A methionine lies exposed on a short helix of translation initiation factor 6, its greasy side chain surrounded by acidic neighbours. Beside it, a strand and several loops complete the site addressed here by an 86-residue helical minibinder. Every structure and every binding outcome described below comes from computational prediction, and none from measurement.

Target sequence: MPIDTVDIFGSDQAGIHLASVGNVLFHPPELPEPTVEILETCLELELHPITIGGSSLVGALVCGNSRGIAVADIANESDIDQLTAYGDVVVMEGGVNTAGNLLVVNEQGAVASPSIPHEGLEILAEVLAVDVVSTTVAGQDVVGSLAVANDQGVLLHPDVTPDEAMLIEEVLGVPPMVGTVSFGSPYVGAGVCASNKGAISGTQTTGPELNRIEDALGFL

Starting binder sequence: NNEVDENGLTPEERKRKKRKIKILLNMLMGAFDRIEEALMFIRKYLKEGKPENIEKIIEQVKVIIKYSKRAPENIKEILELLKQLS

The binder's first helix runs from the target's M166 and the acidic D163, E169 and E170, across the strand at P176 to V178, to R212 and F183. Its second helix reaches the target loop holding P158 and D159. Throughout, residues numbered above 150 are the target's and the rest are the binder's. Each variant is built on, and compared with, the best design so far, called the template.

With R19E and K20E in the first helix, predicted affinity is far lower. In the template, both binder residues lie against M166, with R19 pairing with E169 and K20 with D163. The variant cannot be placed reliably on the target, plausibly because two new carboxylates would face an already negative patch.

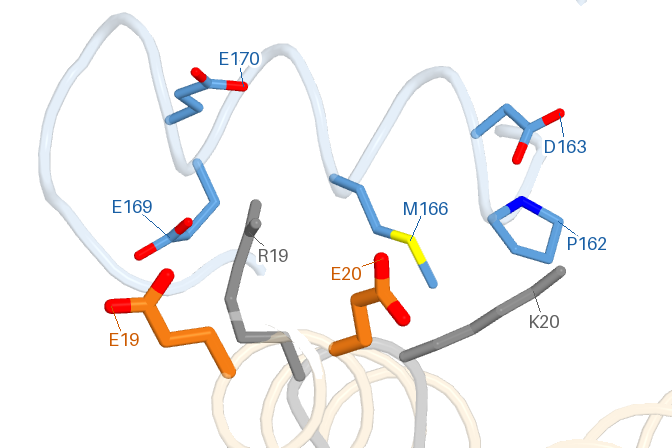
R19E and K20E near target D163, M166 and E169, with old side chains gray, new ones orange and target residues blue. Here and below, any dashes link polar atoms that lie close in one sampled model; only those that persist from model to model count as bonds in the text.

D33E, further along that helix, is predicted to be tolerated but brings no gain, so the template stays. Either acid forms a salt bridge with the target's R212, whose flexibility probably accommodates the extra methylene. Elsewhere, binder R19 picks up a bridge to E170.

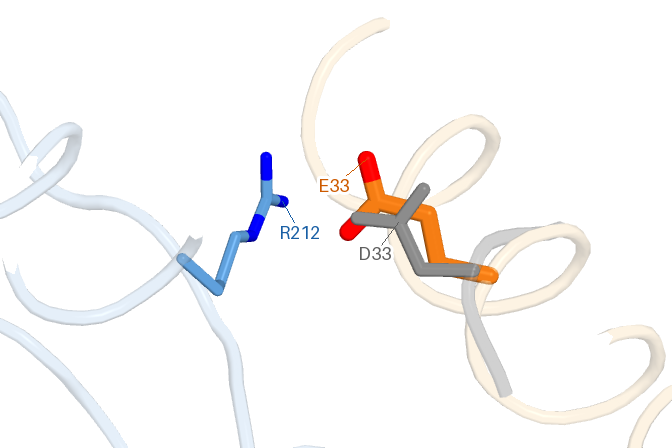
D33E beside target R212.

Computed binding hardly moves with R70N in the second helix, and the change is not kept. The arginine pairs with target D159 and hydrogen-bonds to the backbone of P158, whereas the shorter asparagine only grazes D159. Those interactions appear to be worth little, as is common where water competes for polar groups.

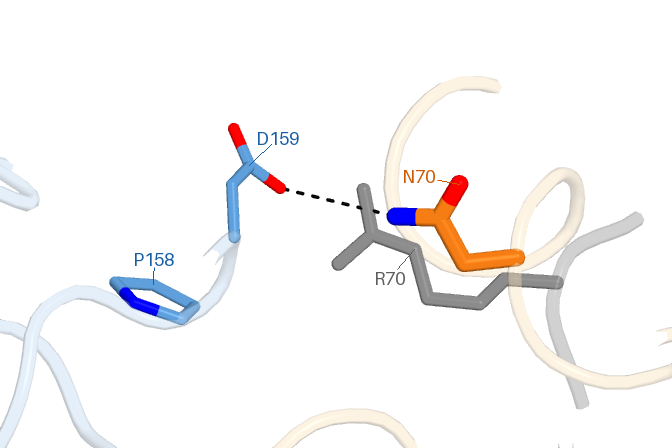
R70N beside target P158 and D159.

The K22R variant is expected to be a stronger binder and becomes the template. Lysine at this first-helix position has no lasting contact, but arginine forms a salt bridge with target E169, probably helped by its reach and broad guanidinium group. Binder R16 and R19 also gain bridges to E170, extending the charged network, although R19 loses a hydrogen bond to the M166 backbone.

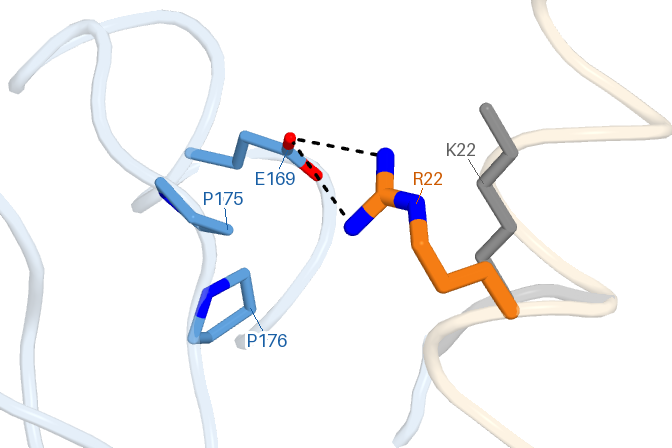
K22R with target E169, P175 and P176.

Combining R19F with I23L is predicted to be severely damaging. Binder R19 bridges E169 and E170 in the template, while I23 nestles among A165, M166 and P176. Phenylalanine removes the charge and leucine moves the side-chain branch. Either could matter, and the variant yields no dependable complex to inspect.

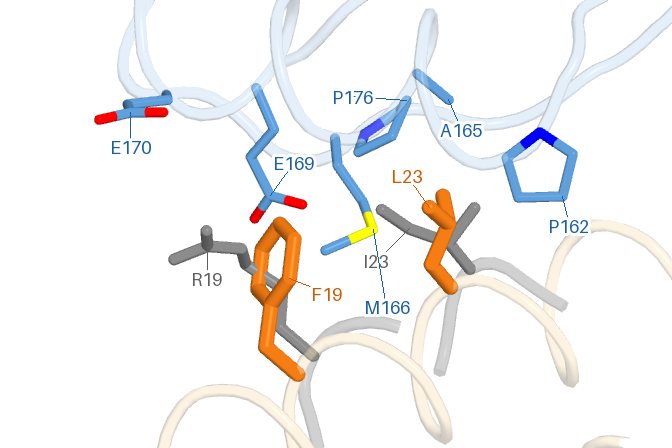
R19F and I23L with target A165, M166, E169, E170 and P176.

Computed binding goes down sharply with Y45R and K66F, one in each helix. Binder Y45 only brushes F183, and arginine there finds no stable partner. At 66, a salt bridge to target D159 gives way to an aromatic ring against the acid. That poor match is a likely cost, though neither change is tested alone.

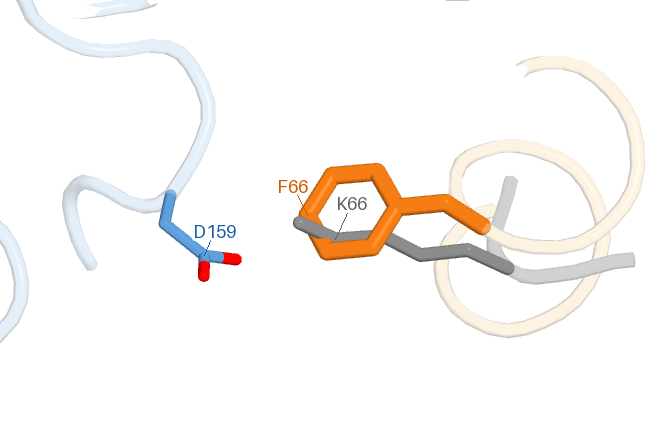
K66F beside target D159.

A variant carrying R16F, R22M and Y67L is expected to be a much weaker binder. F16 still rests on target M166 but cannot pair with E170, M22 gives up the bridge to E169, and L67 loses the tyrosine's contact with P158. Hydrophobic side chains seem a poor exchange for charges by the acidic helix, though the missing ring at 67 may contribute.

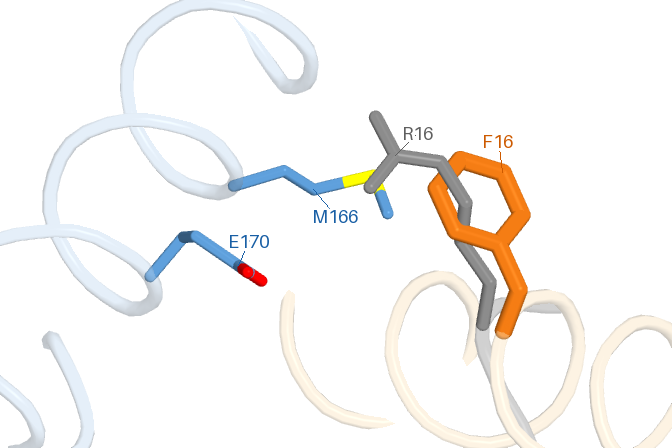
R16F with target M166 and E170.

For R16L alone, predicted affinity is lower. The binder's arginine lays its aliphatic stem on M166 and its charged tip by E170, while leucine only skims the methionine. Losing both interactions is the likely cost in this template.

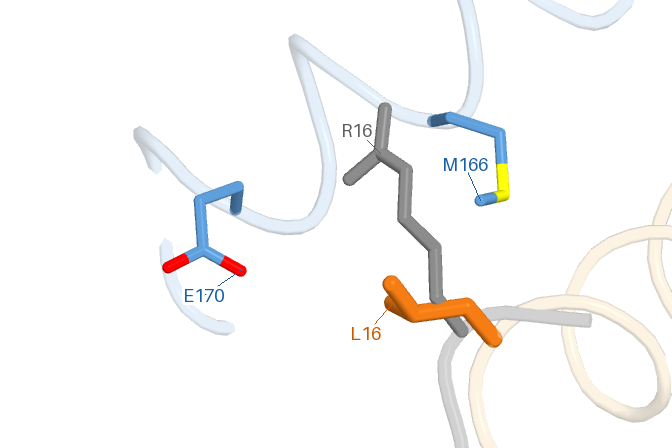
R16L with target M166 and E170.

Together, R19Y, R34H and Y67R are predicted to be highly damaging. They replace the binder residues that bridge E169 and E170, lean on T180 and cover P158, respectively. No trustworthy bound arrangement emerges, so the new contacts are unknown. Loss of the charge at 19 is again a suspect.

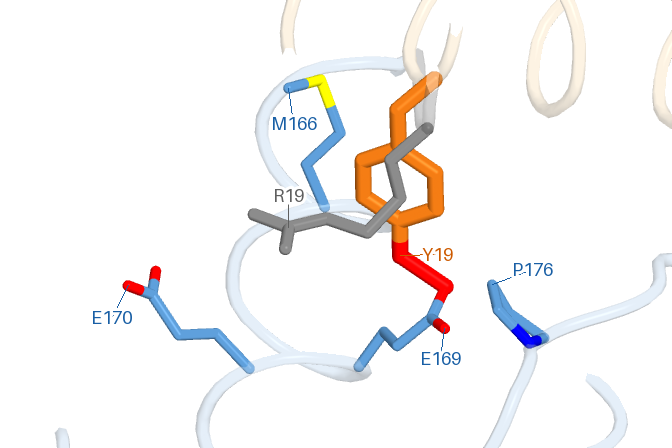
R19Y with target M166, E169, E170 and P176.

Computed binding goes down when M27Q and D33G enter the first helix. Glutamine trades the methionine's packing against target T161 and P162 for a hydrogen bond to the V160 backbone, which may not repay the cost of burying an amide. Glycine drops the bridge to R212 and also tends to loosen helices.

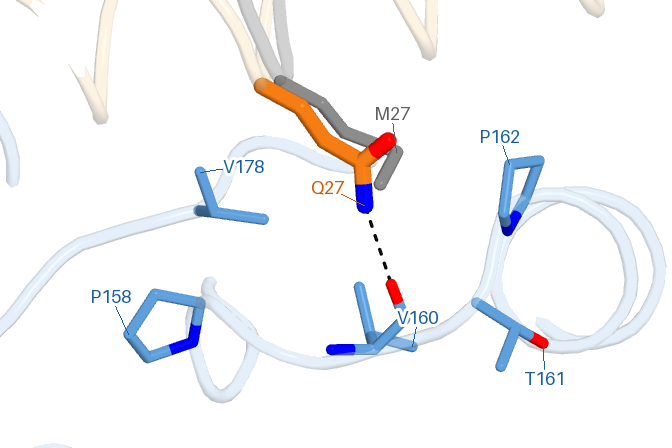
M27Q with target V160, T161 and P162.

Predicted affinity is much lower with M29W and R34T. Tryptophan, like the methionine before it, makes only glancing contact with target R212, and threonine loses the arginine's contact with T180. These small differences do not explain so large a drop, although threonine's modest helix propensity could play a part.

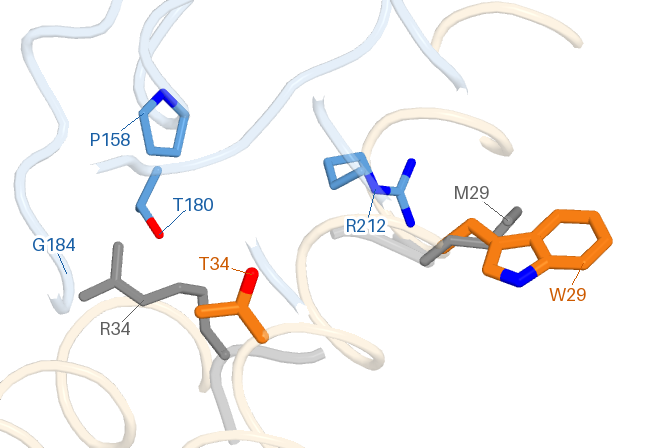
M29W and R34T with target T180 and R212.

The combination of R19K, I23A and E37H is expected to give a far weaker binder. Lysine keeps the charge at 19 yet makes neither bridge to E169 or E170, suggesting that arginine's shape matters too. Alanine touches P162 but vacates the space among A165, M166 and P176. Histidine lies against target E209, and the glutamate's hydrogen bond to T206 is gone.

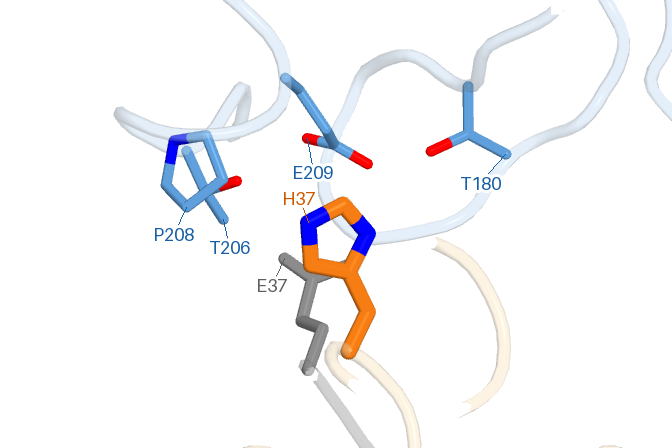
E37H with target T206, P208 and E209.

N26D, in the middle of the first helix, leaves predicted affinity about level and is not carried forward. Aspartate stays against target M177 but loses the asparagine's hydrogen bond to the V178 backbone. The bridge from binder D33 to R212 also disappears, with no evident net cost.

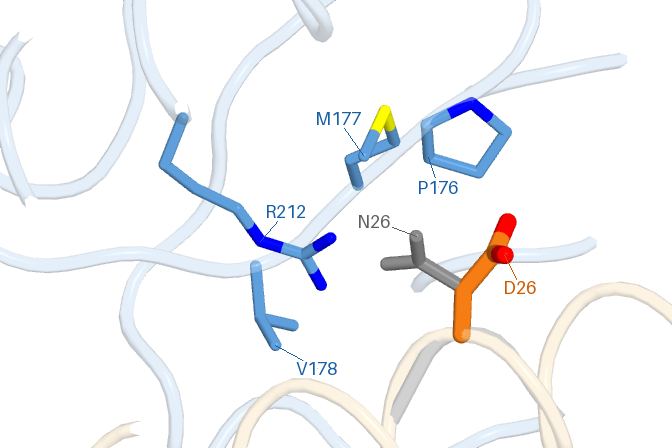
N26D with target M177, V178 and R212.

G30F with Y67W is predicted to be advantageous, and both changes enter the template. Glycine at binder position 30 scarcely reaches the target, whereas phenylalanine spreads over P158, V178, G179, T180 and R212. Tryptophan takes over the tyrosine's contact with P158, and binder M27 gains V160 as R34 leaves T180. Filling the space above the glycine is the likeliest benefit, but the pair must share the credit.

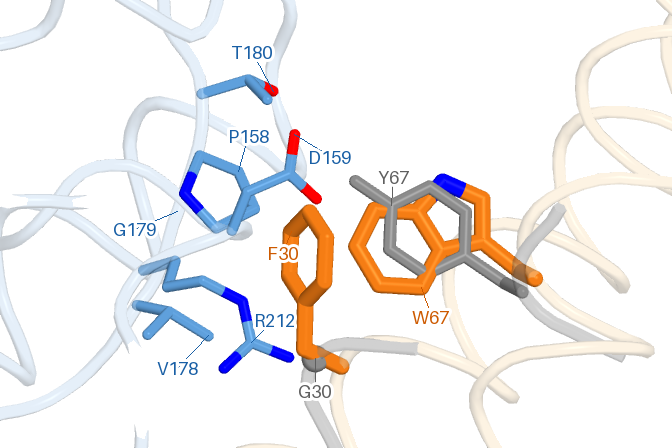
G30F and Y67W with target P158, V178, G179, T180 and R212.

Computed binding holds roughly steady with R16D, E37H and F41L, so the template is unchanged. Aspartate loses the bridge to target E170 and most contact with M166. Toward the other end of the helix, H37 joins L41 against F183. Given the R16L result, this is surprising: the new packing may compensate, or R16 may matter less in this template.

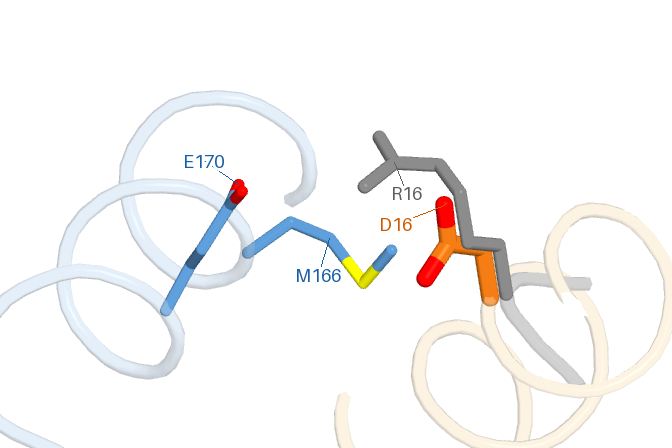
R16D with target M166 and E170.

With M27D and F30Y, predicted affinity is far lower. Binder M27 sits among the nonpolar V160, P162 and V178, where a carboxylate is costly to bury, and aspartate makes only faint contact with P158 and V178. Tyrosine retains the phenylalanine's partners except T180. The contacts point mainly to position 27, without clearing the added hydroxyl.

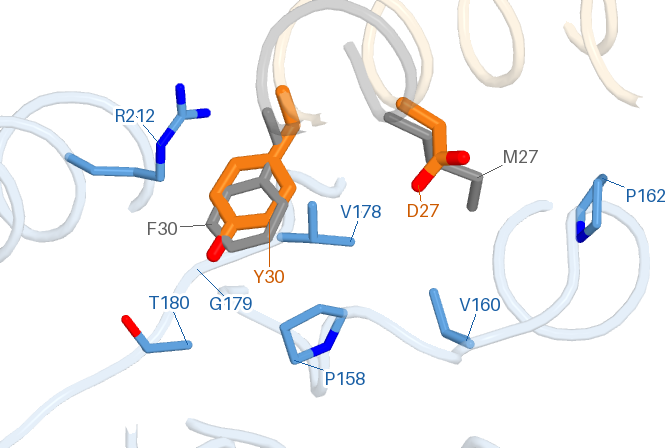
M27D and F30Y with target V160, P162, V178 and T180.

Computed binding goes up with N26D, E37Q and F41Y, and all three are kept. This time D26 preserves the hydrogen bond to the target's V178 backbone and adds a salt bridge to R212. Q37 settles on P208, which glutamate only brushed, and Y41 maintains the ring contact with F183. Since N26D alone was neutral earlier, any benefit from it may depend on its new surroundings, such as F30, or the gain may come from the other two changes.

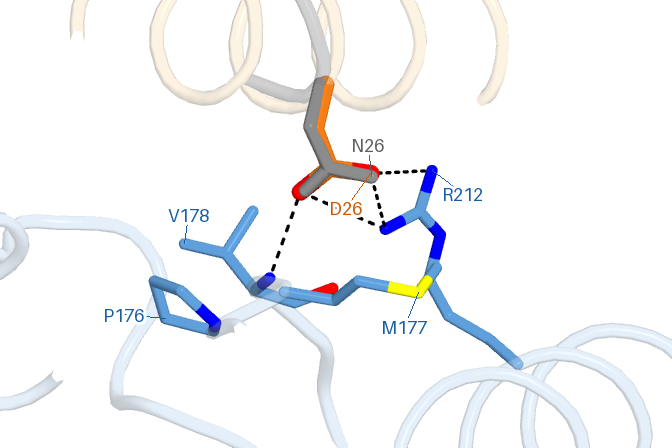
N26D with target M177, V178 and R212.

R22Q, K66M and R70L together are predicted to be very damaging. All three neutralize binder residues that form salt bridges, R22 with E169 and the other two with D159, and the modelled complex is too uncertain to read. The earlier tolerance of R70N suggests that the loss at 22 or 66, or leaving D159 with neither partner, matters more.

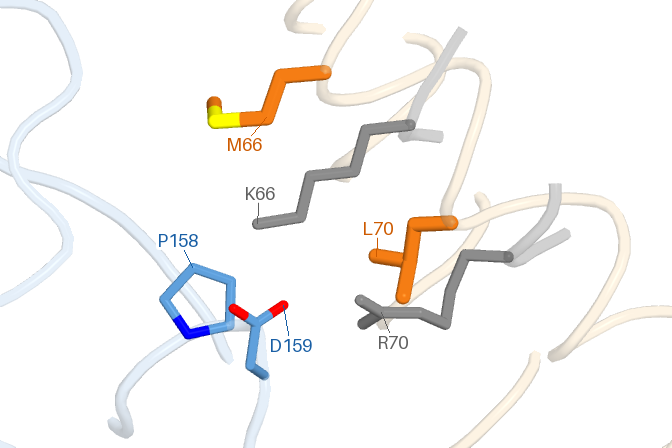
K66M and R70L with target P158 and D159.

The best design overall carries K22R, N26D, G30F, E37Q, F41Y and Y67W. Its predicted affinity is far higher than that of the starting binder, and its interface is modelled with confidence.

Final binder sequence: NNEVDENGLTPEERKRKKRKIRILLDMLMFAFDRIEQALMYIRKYLKEGKPENIEKIIEQVKVIIKWSKRAPENIKEILELLKQLS

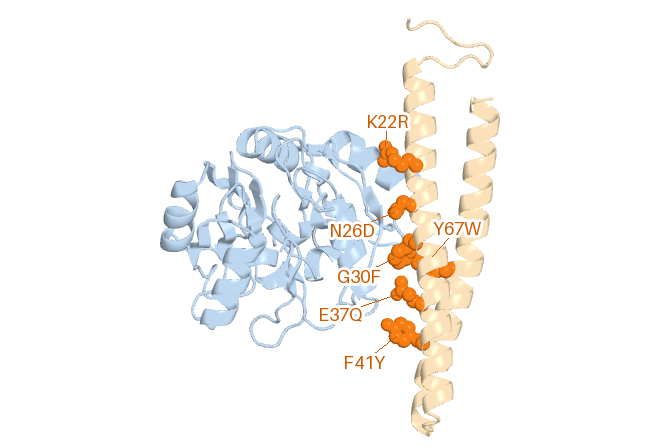
The whole final complex, with the target pale blue, the binder pale orange and side chains that differ from the start as orange spheres.

Against this target, the predictions favor a nonpolar centre flanked by complementary charges. In the centre, binder I23, L24 and M27 cover the surface around P162, M166 and V178, a phenylalanine at 30 lies across V178 to T180, and an aromatic ring at 67 rests on P158. Facing the acidic helix, they favor arginines at 19 and 22, supported by K20 and, less consistently, R16. Target D159 calls for a positive partner, with K66 apparently more important than R70. The preferred design also combines an aspartate at 26 by R212, a neutral glutamine at 37 on P208 and a tyrosine at 41 on F183.

The predictions argue against acids at binder positions 19, 20 or 27, against replacing R19 or I23, and against stripping the positive charges that face E169 and D159. Most of these warnings come from changes made in groups, so they hold more firmly for each patch than for any single residue.